Side-chain swaps in a nanobody modelled against a cyanobacterial helix-turn-helix protein

The target was a helix-turn-helix protein from Cyanobacteriota, possibly one domain of it: MSRKDRRQEGDSPLEDLRLARTELTQDEFCVMIGIPRATYQRWIKGQTDAKPTIKQLKALARLLKIERIDDLPDDFGPRDRSHSQEEVE

The starting binder was a nanobody, numbered here sequentially along its chain: QVQLVESGGGLVQPGGSLRLSCVASGFTSRNSEDNWFRQAPGKEREFVAGVSSRSGSTYYADSVKGRFTVSRDDAKNTVYLQMNSLKPEDTGVYYCKRLYFRRSSVLWGQGTQVTVSS

Predicted structure:
Amino acid sequence: MSRKDRRQEGDSPLEDLRLARTELTQDEFCVMIGIPRATYQRWIKGQTDAKPTIKQLKALARLLKIERIDDLPDDFGPRDRSHSQEEVE
Amino acid sequence: QVQLVESGGGLVQPGGSLRLSCVASGFTSRNSEDNWFRQAPGKEREFVAGVSSRSGSTYYADSVKGRFTVSRDDAKNTVYLQMNSLKPEDTGVYYCKRLYFRRSSVLWGQGTQVTVSS
Repeated sequence: MSRKDRRQEGDSPLEDLRLARTELTQDEFCVMIGIPRATYQRWIKGQTDAKPTIKQLKALARLLKIERIDDLPDDFGPRDRSHSQEEVE
Repeated sequence: QVQLVESGGGLVQPGGSLRLSCVASGFTSRNSEDNWFRQAPGKEREFVAGVSSRSGSTYYADSVKGRFTVSRDDAKNTVYLQMNSLKPEDTGVYYCKRLYFRRSSVLWGQGTQVTVSS
């Protein structure tokens, strides 16, 4: 029925930035940063730790308009729900 | 339901200014990120400017840096785009876009036309 129920487990800051700041599909986004889509999927699902190369990180920052290191997500995997205090409708 | 409505577009001469507004209804601006995009005829929609609800940090496309200012008024649930020193290449339909992080929902406004012509 609803695909939004399947996406709650992919609550990834990286995926949020792609959705918010670009109109690129995951395939297009991955091509532009230079990673396989399967690797991206494992990162945003938290199946493996994200370990981008410096080149890939620079491409990410350019695409997402991230100018300061402090603005990079510390973890590309799903957010820790125990730290969320913004659960409003 | 959450809706986004842009306004403030129009016809302006090169060097002029316009202020766009994007009013959100439904949910507050909490836990969200707002971005402006634009689309010129025959071109793909492109990022213009954005503001993060967490840090309040603003960020801009290189083509508008120094000329455009994005801001947010949480009390009015409104996002603004102040556009100064407008150029013909700024012509297009301007859209506001909001992502609510917890819901992973992307919302678009209907757009407002900006035309910069001598």

All structures and changes in binding were computed predictions, not laboratory measurements.

The first variant put aspartate in place of Arg102 and arginine in place of Ser104, both in the binder's CDR3, and left predicted binding essentially unchanged. Arg102 had formed a salt bridge with target Glu87 while lying near the like-charged Arg81; aspartate made no lasting contact. Ser104 had only grazed target Arg7, whereas arginine paired with Asp16, hydrogen-bonded to the Gly10 backbone and rested against Glu15 and Leu19. The pose shifted, however, and binder Phe37 and Val106 lost packing, possibly offsetting these additions. The starting design remained the parent.

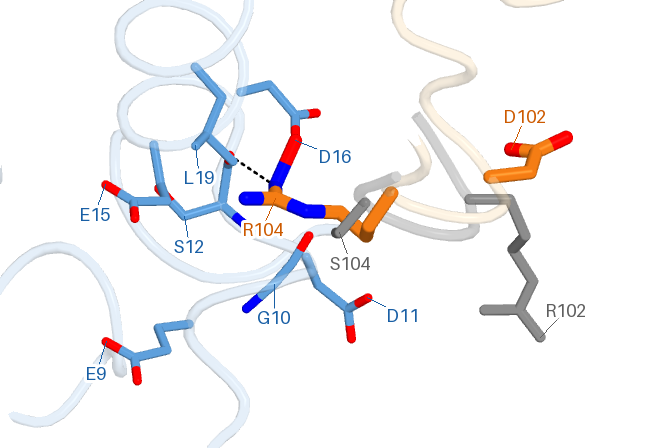
Arginine at 104 and aspartate at 102, with old side chains in gray, new ones in orange and target residues, including Gly10, Glu15 and Asp16, in blue. These views use one predicted model apiece and draw its polar contacts as dashes; the description keeps to bonds found in a majority of the models.

Lysine in place of Asn31, valine in place of Lys97 and lysine in place of Arg102 gave a large predicted loss. No reliable pose emerged. Asn31, in CDR1, had made no steady contact, but Lys97, in CDR3, had hydrogen-bonded to the backbone of target Leu19 and Thr22. Valine's side chain cannot donate such bonds, which made it the likeliest cause.

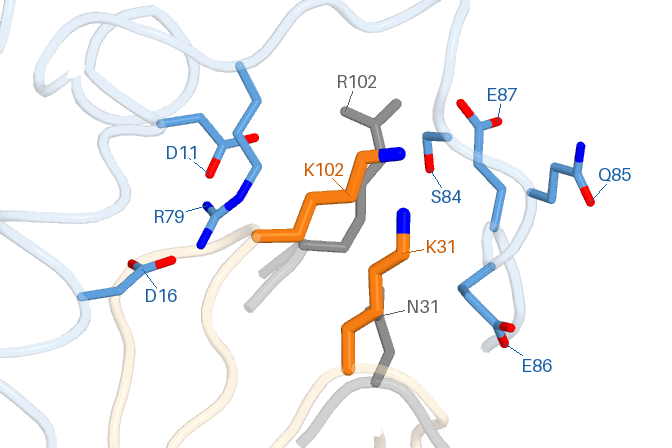
Lysines at 102 and 31, laid onto the parent's pose, with target Asp11, Arg79 and Glu87.

Arginine in place of Glu33 with aspartate in place of Asn35 also produced a large predicted loss, leaving the placement uncertain. These CDR1 residues had gripped a target helix, Glu33 through a salt bridge to Arg21 and Asn35 through a hydrogen bond to the Ala20 backbone. Arginine would be expected to repel Arg21, and aspartate lacks asparagine's hydrogen-bond donor.

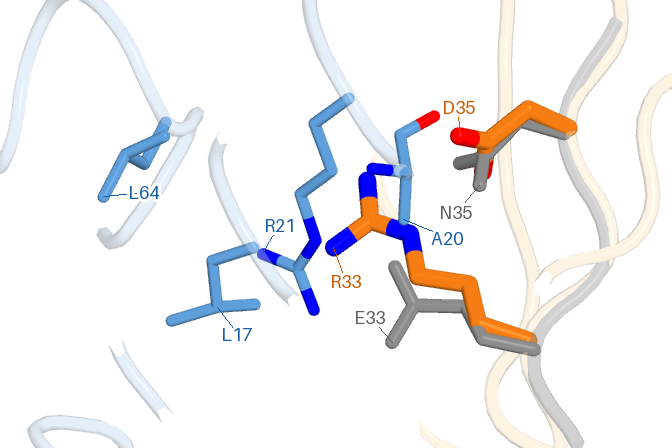
Arginine at 33 and aspartate at 35 on the parent's pose, beside target Ala20 and Arg21.

The next variant carried aspartate in place of Glu33, leucine in place of Lys97 and tryptophan in place of Phe101. The predicted loss was large, and the model could not settle on a complex. Aspartate kept the charge but may have been too short for target Arg21, leucine gave up the backbone hydrogen bonds, and tryptophan added bulk where Phe101, in CDR3, had lain against target Asp16.

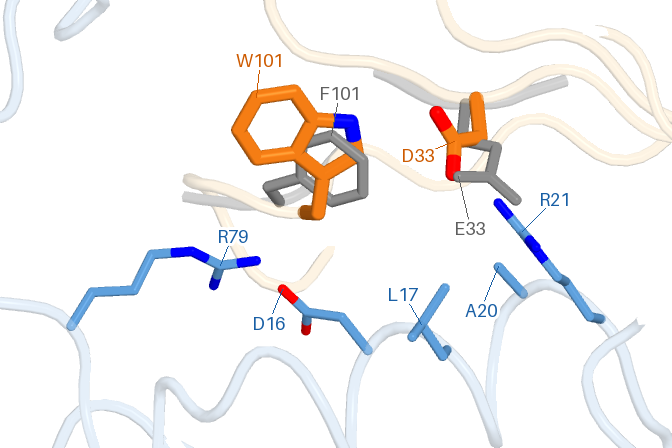
Tryptophan at 101 and aspartate at 33, overlaid on the parent's pose, with target Asp16 and Arg21.

Tyrosine in place of Phe27 and glutamate in place of Asn35 led to a large predicted loss, with no dependable pose. Phe27, in CDR1, had not engaged the target, so suspicion fell on glutamate, which is longer than asparagine and cannot donate a hydrogen bond to the backbone of target Ala20.

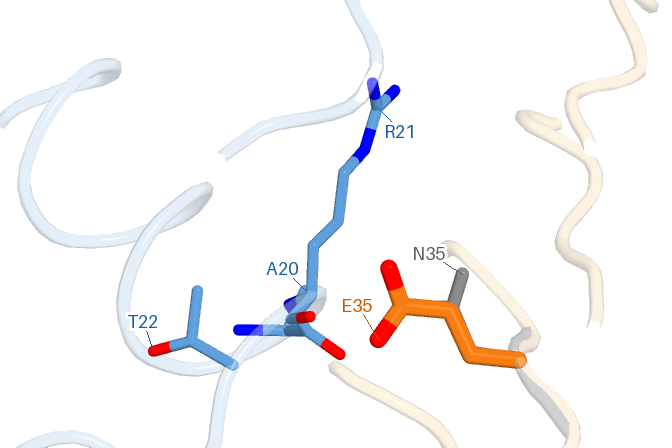
Glutamate at 35 on the parent's pose, near target Ala20, Arg21 and Thr22.

Two CDR3 swaps, isoleucine in place of Leu99 and phenylalanine in place of Val106, gave a predicted loss. Leu99 had packed against target Asp16 and Ala20, and Val106 against Leu19. Both positions stayed hydrophobic, yet the binder's placement became uncertain. Isoleucine's earlier branching or phenylalanine's bulk may have fitted the helix surface poorly.

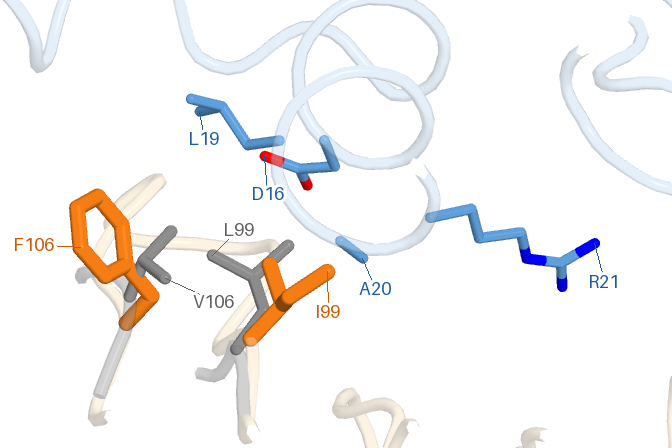
Isoleucine at 99 and phenylalanine at 106, laid onto the parent's pose, with target Asp16, Leu19 and Ala20.

Threonine in place of Ser55, lysine in place of Arg102 and arginine in place of Ser104 brought a predicted gain. Arg104 again formed a salt bridge with target Asp16 and a hydrogen bond to the Gly10 backbone, its long cationic side chain suiting this acidic stretch. Lys102 only brushed target Glu87, shedding both that salt bridge and the close approach to Arg81, while position 55, in CDR2, stayed out of contact. The pose shifted as in the first variant, at the cost of some Phe37 and Val106 packing. Since Arg104 had brought no gain alongside Asp102, the accompanying swaps apparently mattered. This variant became the parent.

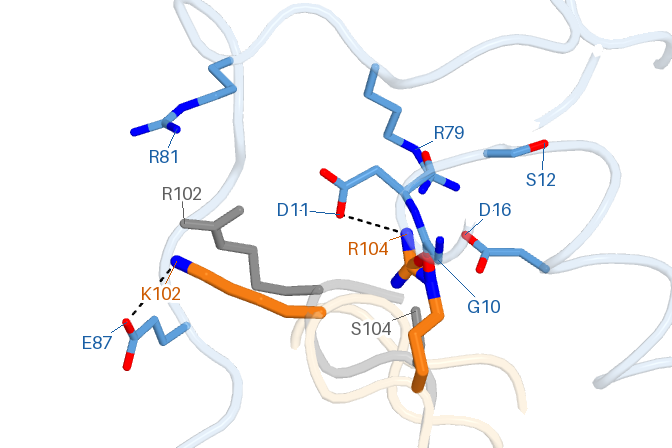
Arginine at 104 and lysine at 102, with target Gly10, Asp16, Arg81 and Glu87.

Proline in place of Phe27, asparagine in place of Lys97 and tyrosine in place of Arg103 caused a large predicted loss, and no pose could be trusted. Of the replaced residues, only Lys97 had held the target, now bonding to the backbone of Leu19, Ala20 and Thr22. Asparagine is polar but short and uncharged, and probably could not do the same. Proline may also have distorted CDR1.

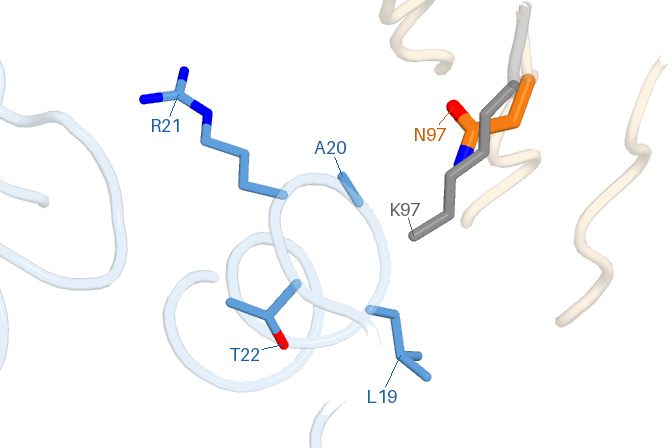
Asparagine at 97 on the parent's pose, with target Leu19 through Thr22.

Tyrosine in place of Ser32, phenylalanine in place of Leu99 and isoleucine in place of Val106 yielded a predicted gain. Phe99 covered target Asp16, Leu19 and Ala20, as leucine had in the parent, perhaps more fully with its flat ring. Ile106, like valine, only skimmed Leu19, and position 32, in CDR1, made no steady contact. Elsewhere, binder Glu33 and Phe47 gained packing on target Arg21 and binder Arg54 was no longer near the like-charged Arg79, though binder Arg45 lost its salt bridge to Glu23. No single swap could be credited, and all three were carried forward.

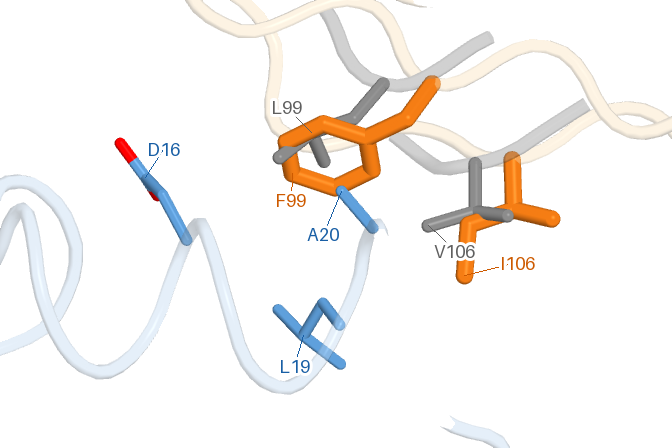
Phenylalanine at 99 and isoleucine at 106, with target Asp16, Leu19 and Ala20.

With lysine in place of Asn31, tryptophan in place of Lys97 and histidine in place of Phe99, the predicted loss was large. No convincing complex formed. In this parent, Lys97 had added a salt bridge with target Glu23 to its backbone bonds, a role that a bulky neutral ring was unlikely to fill. Histidine also offered a smaller, more polar surface to target Leu19 and Ala20.

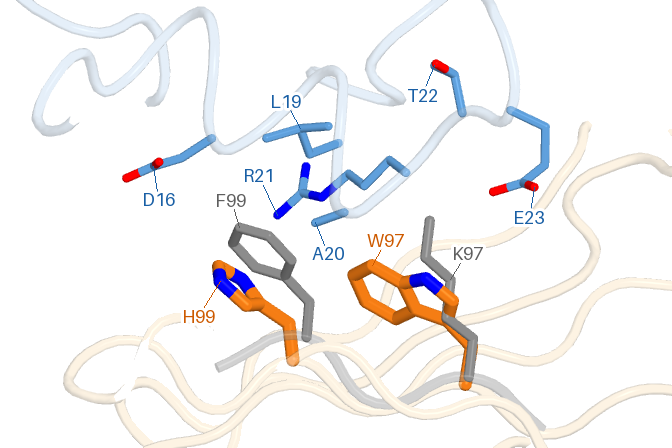
Tryptophan at 97 and histidine at 99, overlaid on the parent's pose, with target Leu19, Ala20 and Glu23.

Histidine in place of Asn31 and phenylalanine in place of Asn35 likewise gave a large predicted loss and an unreliable pose. Asn31 had been free of steady contacts. Phenylalanine removed the amide that bonded to the backbone of target Ala20, and may have crowded the helix.

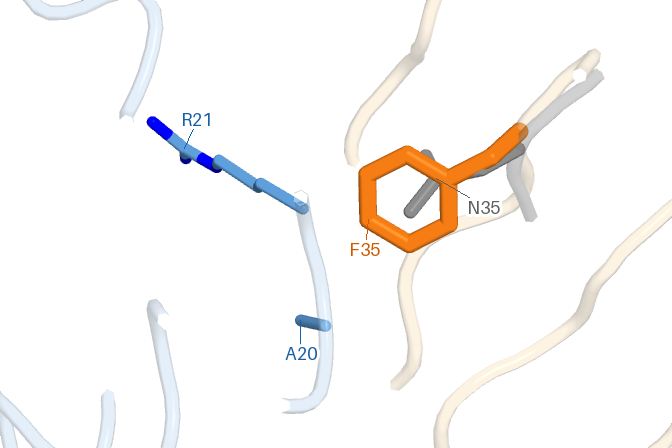
Phenylalanine at 35, with target Ala20 and Arg21.

Methionine in place of Glu33, leucine in place of Arg104 and aspartate in place of Ile106 resulted in a large predicted loss, without a well-defined pose. The swaps removed the charges that had paired position 33 with target Arg21 and position 104 with Glu15 and Asp16, along with Arg104's hydrogen bond to the Glu9 backbone. Aspartate also placed a charge near hydrophobic Leu19. Any of these could have contributed.

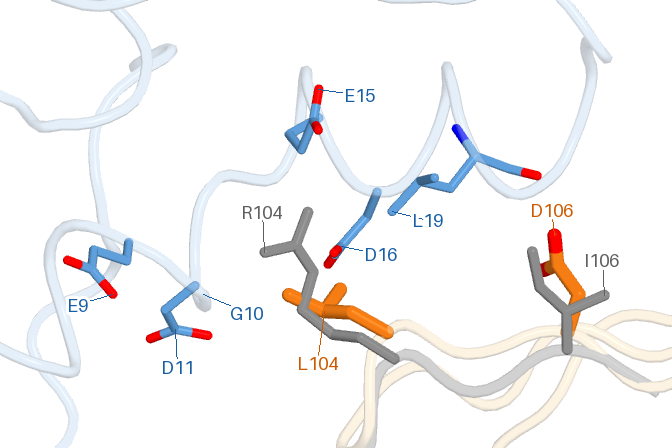
Leucine at 104 and aspartate at 106 on the parent's pose, with target Glu15, Asp16 and Leu19.

Another variant combined glutamate in place of Asn35, phenylalanine in place of Lys97 and tryptophan in place of Arg104, for a large predicted loss. The binder could not be placed with confidence. Each original side chain had hydrogen-bonded to the target's backbone, and Lys97 and Arg104 had also matched its acidic residues. Aromatic bulk seemed a poor substitute for those charges.

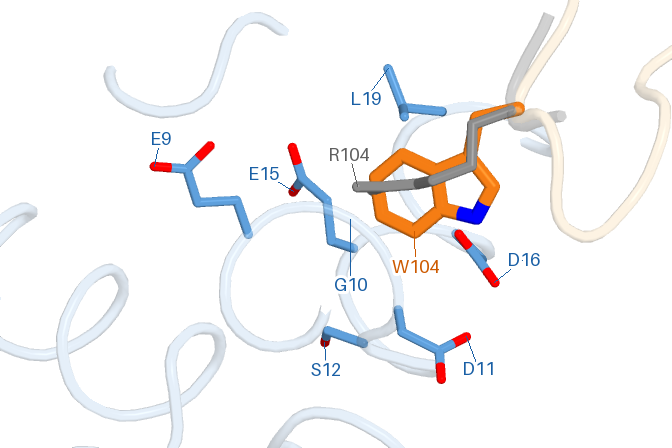
Tryptophan at 104, laid onto the parent's pose, near target Glu9, Glu15 and Asp16.

Aspartate in place of Ser29, phenylalanine in place of Tyr59 and tryptophan in place of Phe99 gave a predicted loss. Phe59, in CDR2, still lay against target Arg21 but, lacking the hydroxyl, no longer hydrogen-bonded to it, a plausible cause. Trp99 touched the same target residues as phenylalanine, and position 29, in CDR1, remained out of contact. Binder Arg104 also lost its salt bridge to target Glu15.

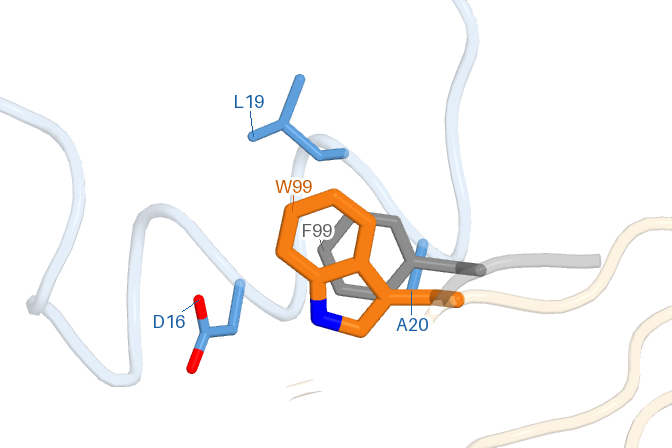
Tryptophan at 99, with target Asp16, Leu19 and Ala20.

Asparagine in place of Ser52, in CDR2, and aspartate in place of Tyr100, in CDR3, produced a predicted gain. Neither position touched the target steadily before or after. Binder Arg45 recovered its salt bridge with target Glu23, while Arg104 lost the one with Glu15. The contacts did not clearly explain the gain, which may have been indirect. This variant became the parent.

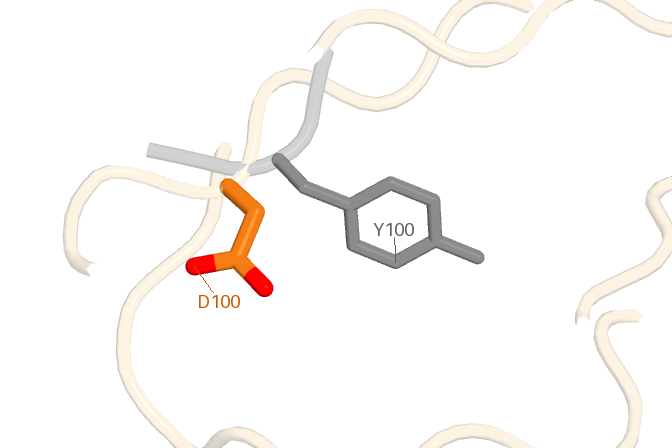
Aspartate at 100, with no target residue close enough to be drawn.

Histidine in place of Tyr59, phenylalanine in place of Lys97 and isoleucine in place of Phe101 gave a large predicted loss, with the pose unresolved. Phenylalanine could not reproduce Lys97's bonds to the target backbone. The smaller histidine and isoleucine may also have loosened the hold on target Arg21 and Asp16, respectively.

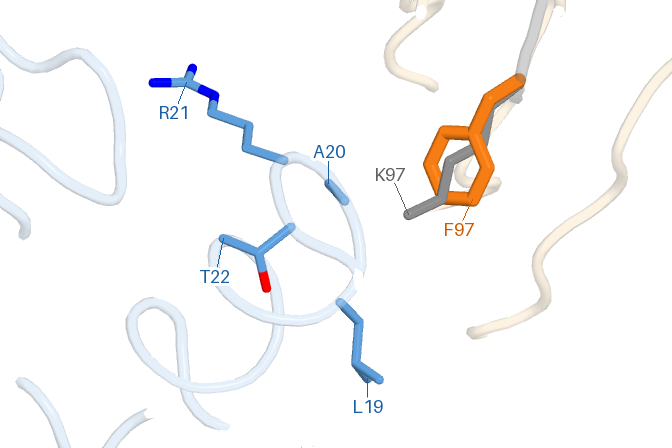
Phenylalanine at 97 on the parent's pose, with target Leu19 through Thr22.

The best design overall was the variant that introduced Asn52 and Asp100, having inherited Tyr32, Thr55, Phe99, Lys102, Arg104 and Ile106. It showed a large predicted gain over the start, although its modelled interface was only moderately confident. Its sequence was: QVQLVESGGGLVQPGGSLRLSCVASGFTSRNYEDNWFRQAPGKEREFVAGVNSRTGSTYYADSVKGRFTVSRDDAKNTVYLQMNSLKPEDTGVYYCKRFDFKRRSILWGQGTQVTVSS

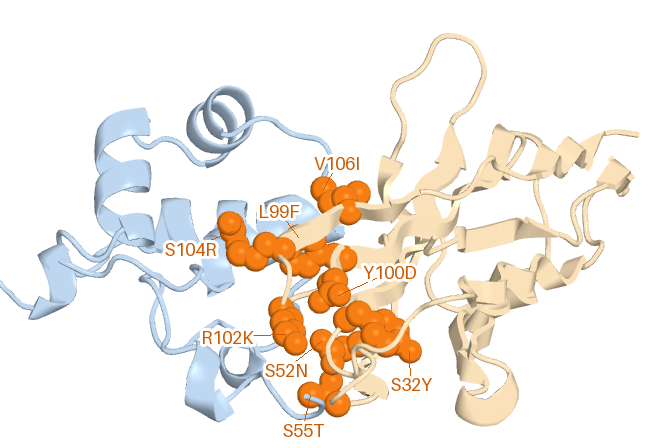
The final complex, with the target in pale blue, the binder in pale orange and side chains that differ from the start as orange spheres.

Taken together, the predictions favored a binder that gripped the target's helix around Asp16 to Arg21 and the loop following it. They favored hydrogen-bond donors of the right reach for the backbone there, with lysine at 97 for Leu19, Ala20 and Thr22, and asparagine at 35 for Ala20. Target Arg21 was best met by glutamate at 33 and tyrosine at 59, supported by framework Phe37 and Phe47. Acidic target residues were matched by positive charges: Arg104 for Asp11 and Asp16, framework Arg45 for Glu23, and framework Lys65 for Glu67. Phenylalanines at 99 and 101 and isoleucine at 106 covered the helix face, and Trp108 packed against target Glu23.

The predictions argued against replacing Glu33, Asn35 or Lys97, since every variant that did so suffered a large predicted loss. Variants that removed the Tyr59 hydroxyl or the Arg104 charge also fared worse, as did those with phenylalanine or aspartate at 106. Because every variant combined several swaps, these preferences remained inferences, strongest where different combinations repeatedly gave the same result.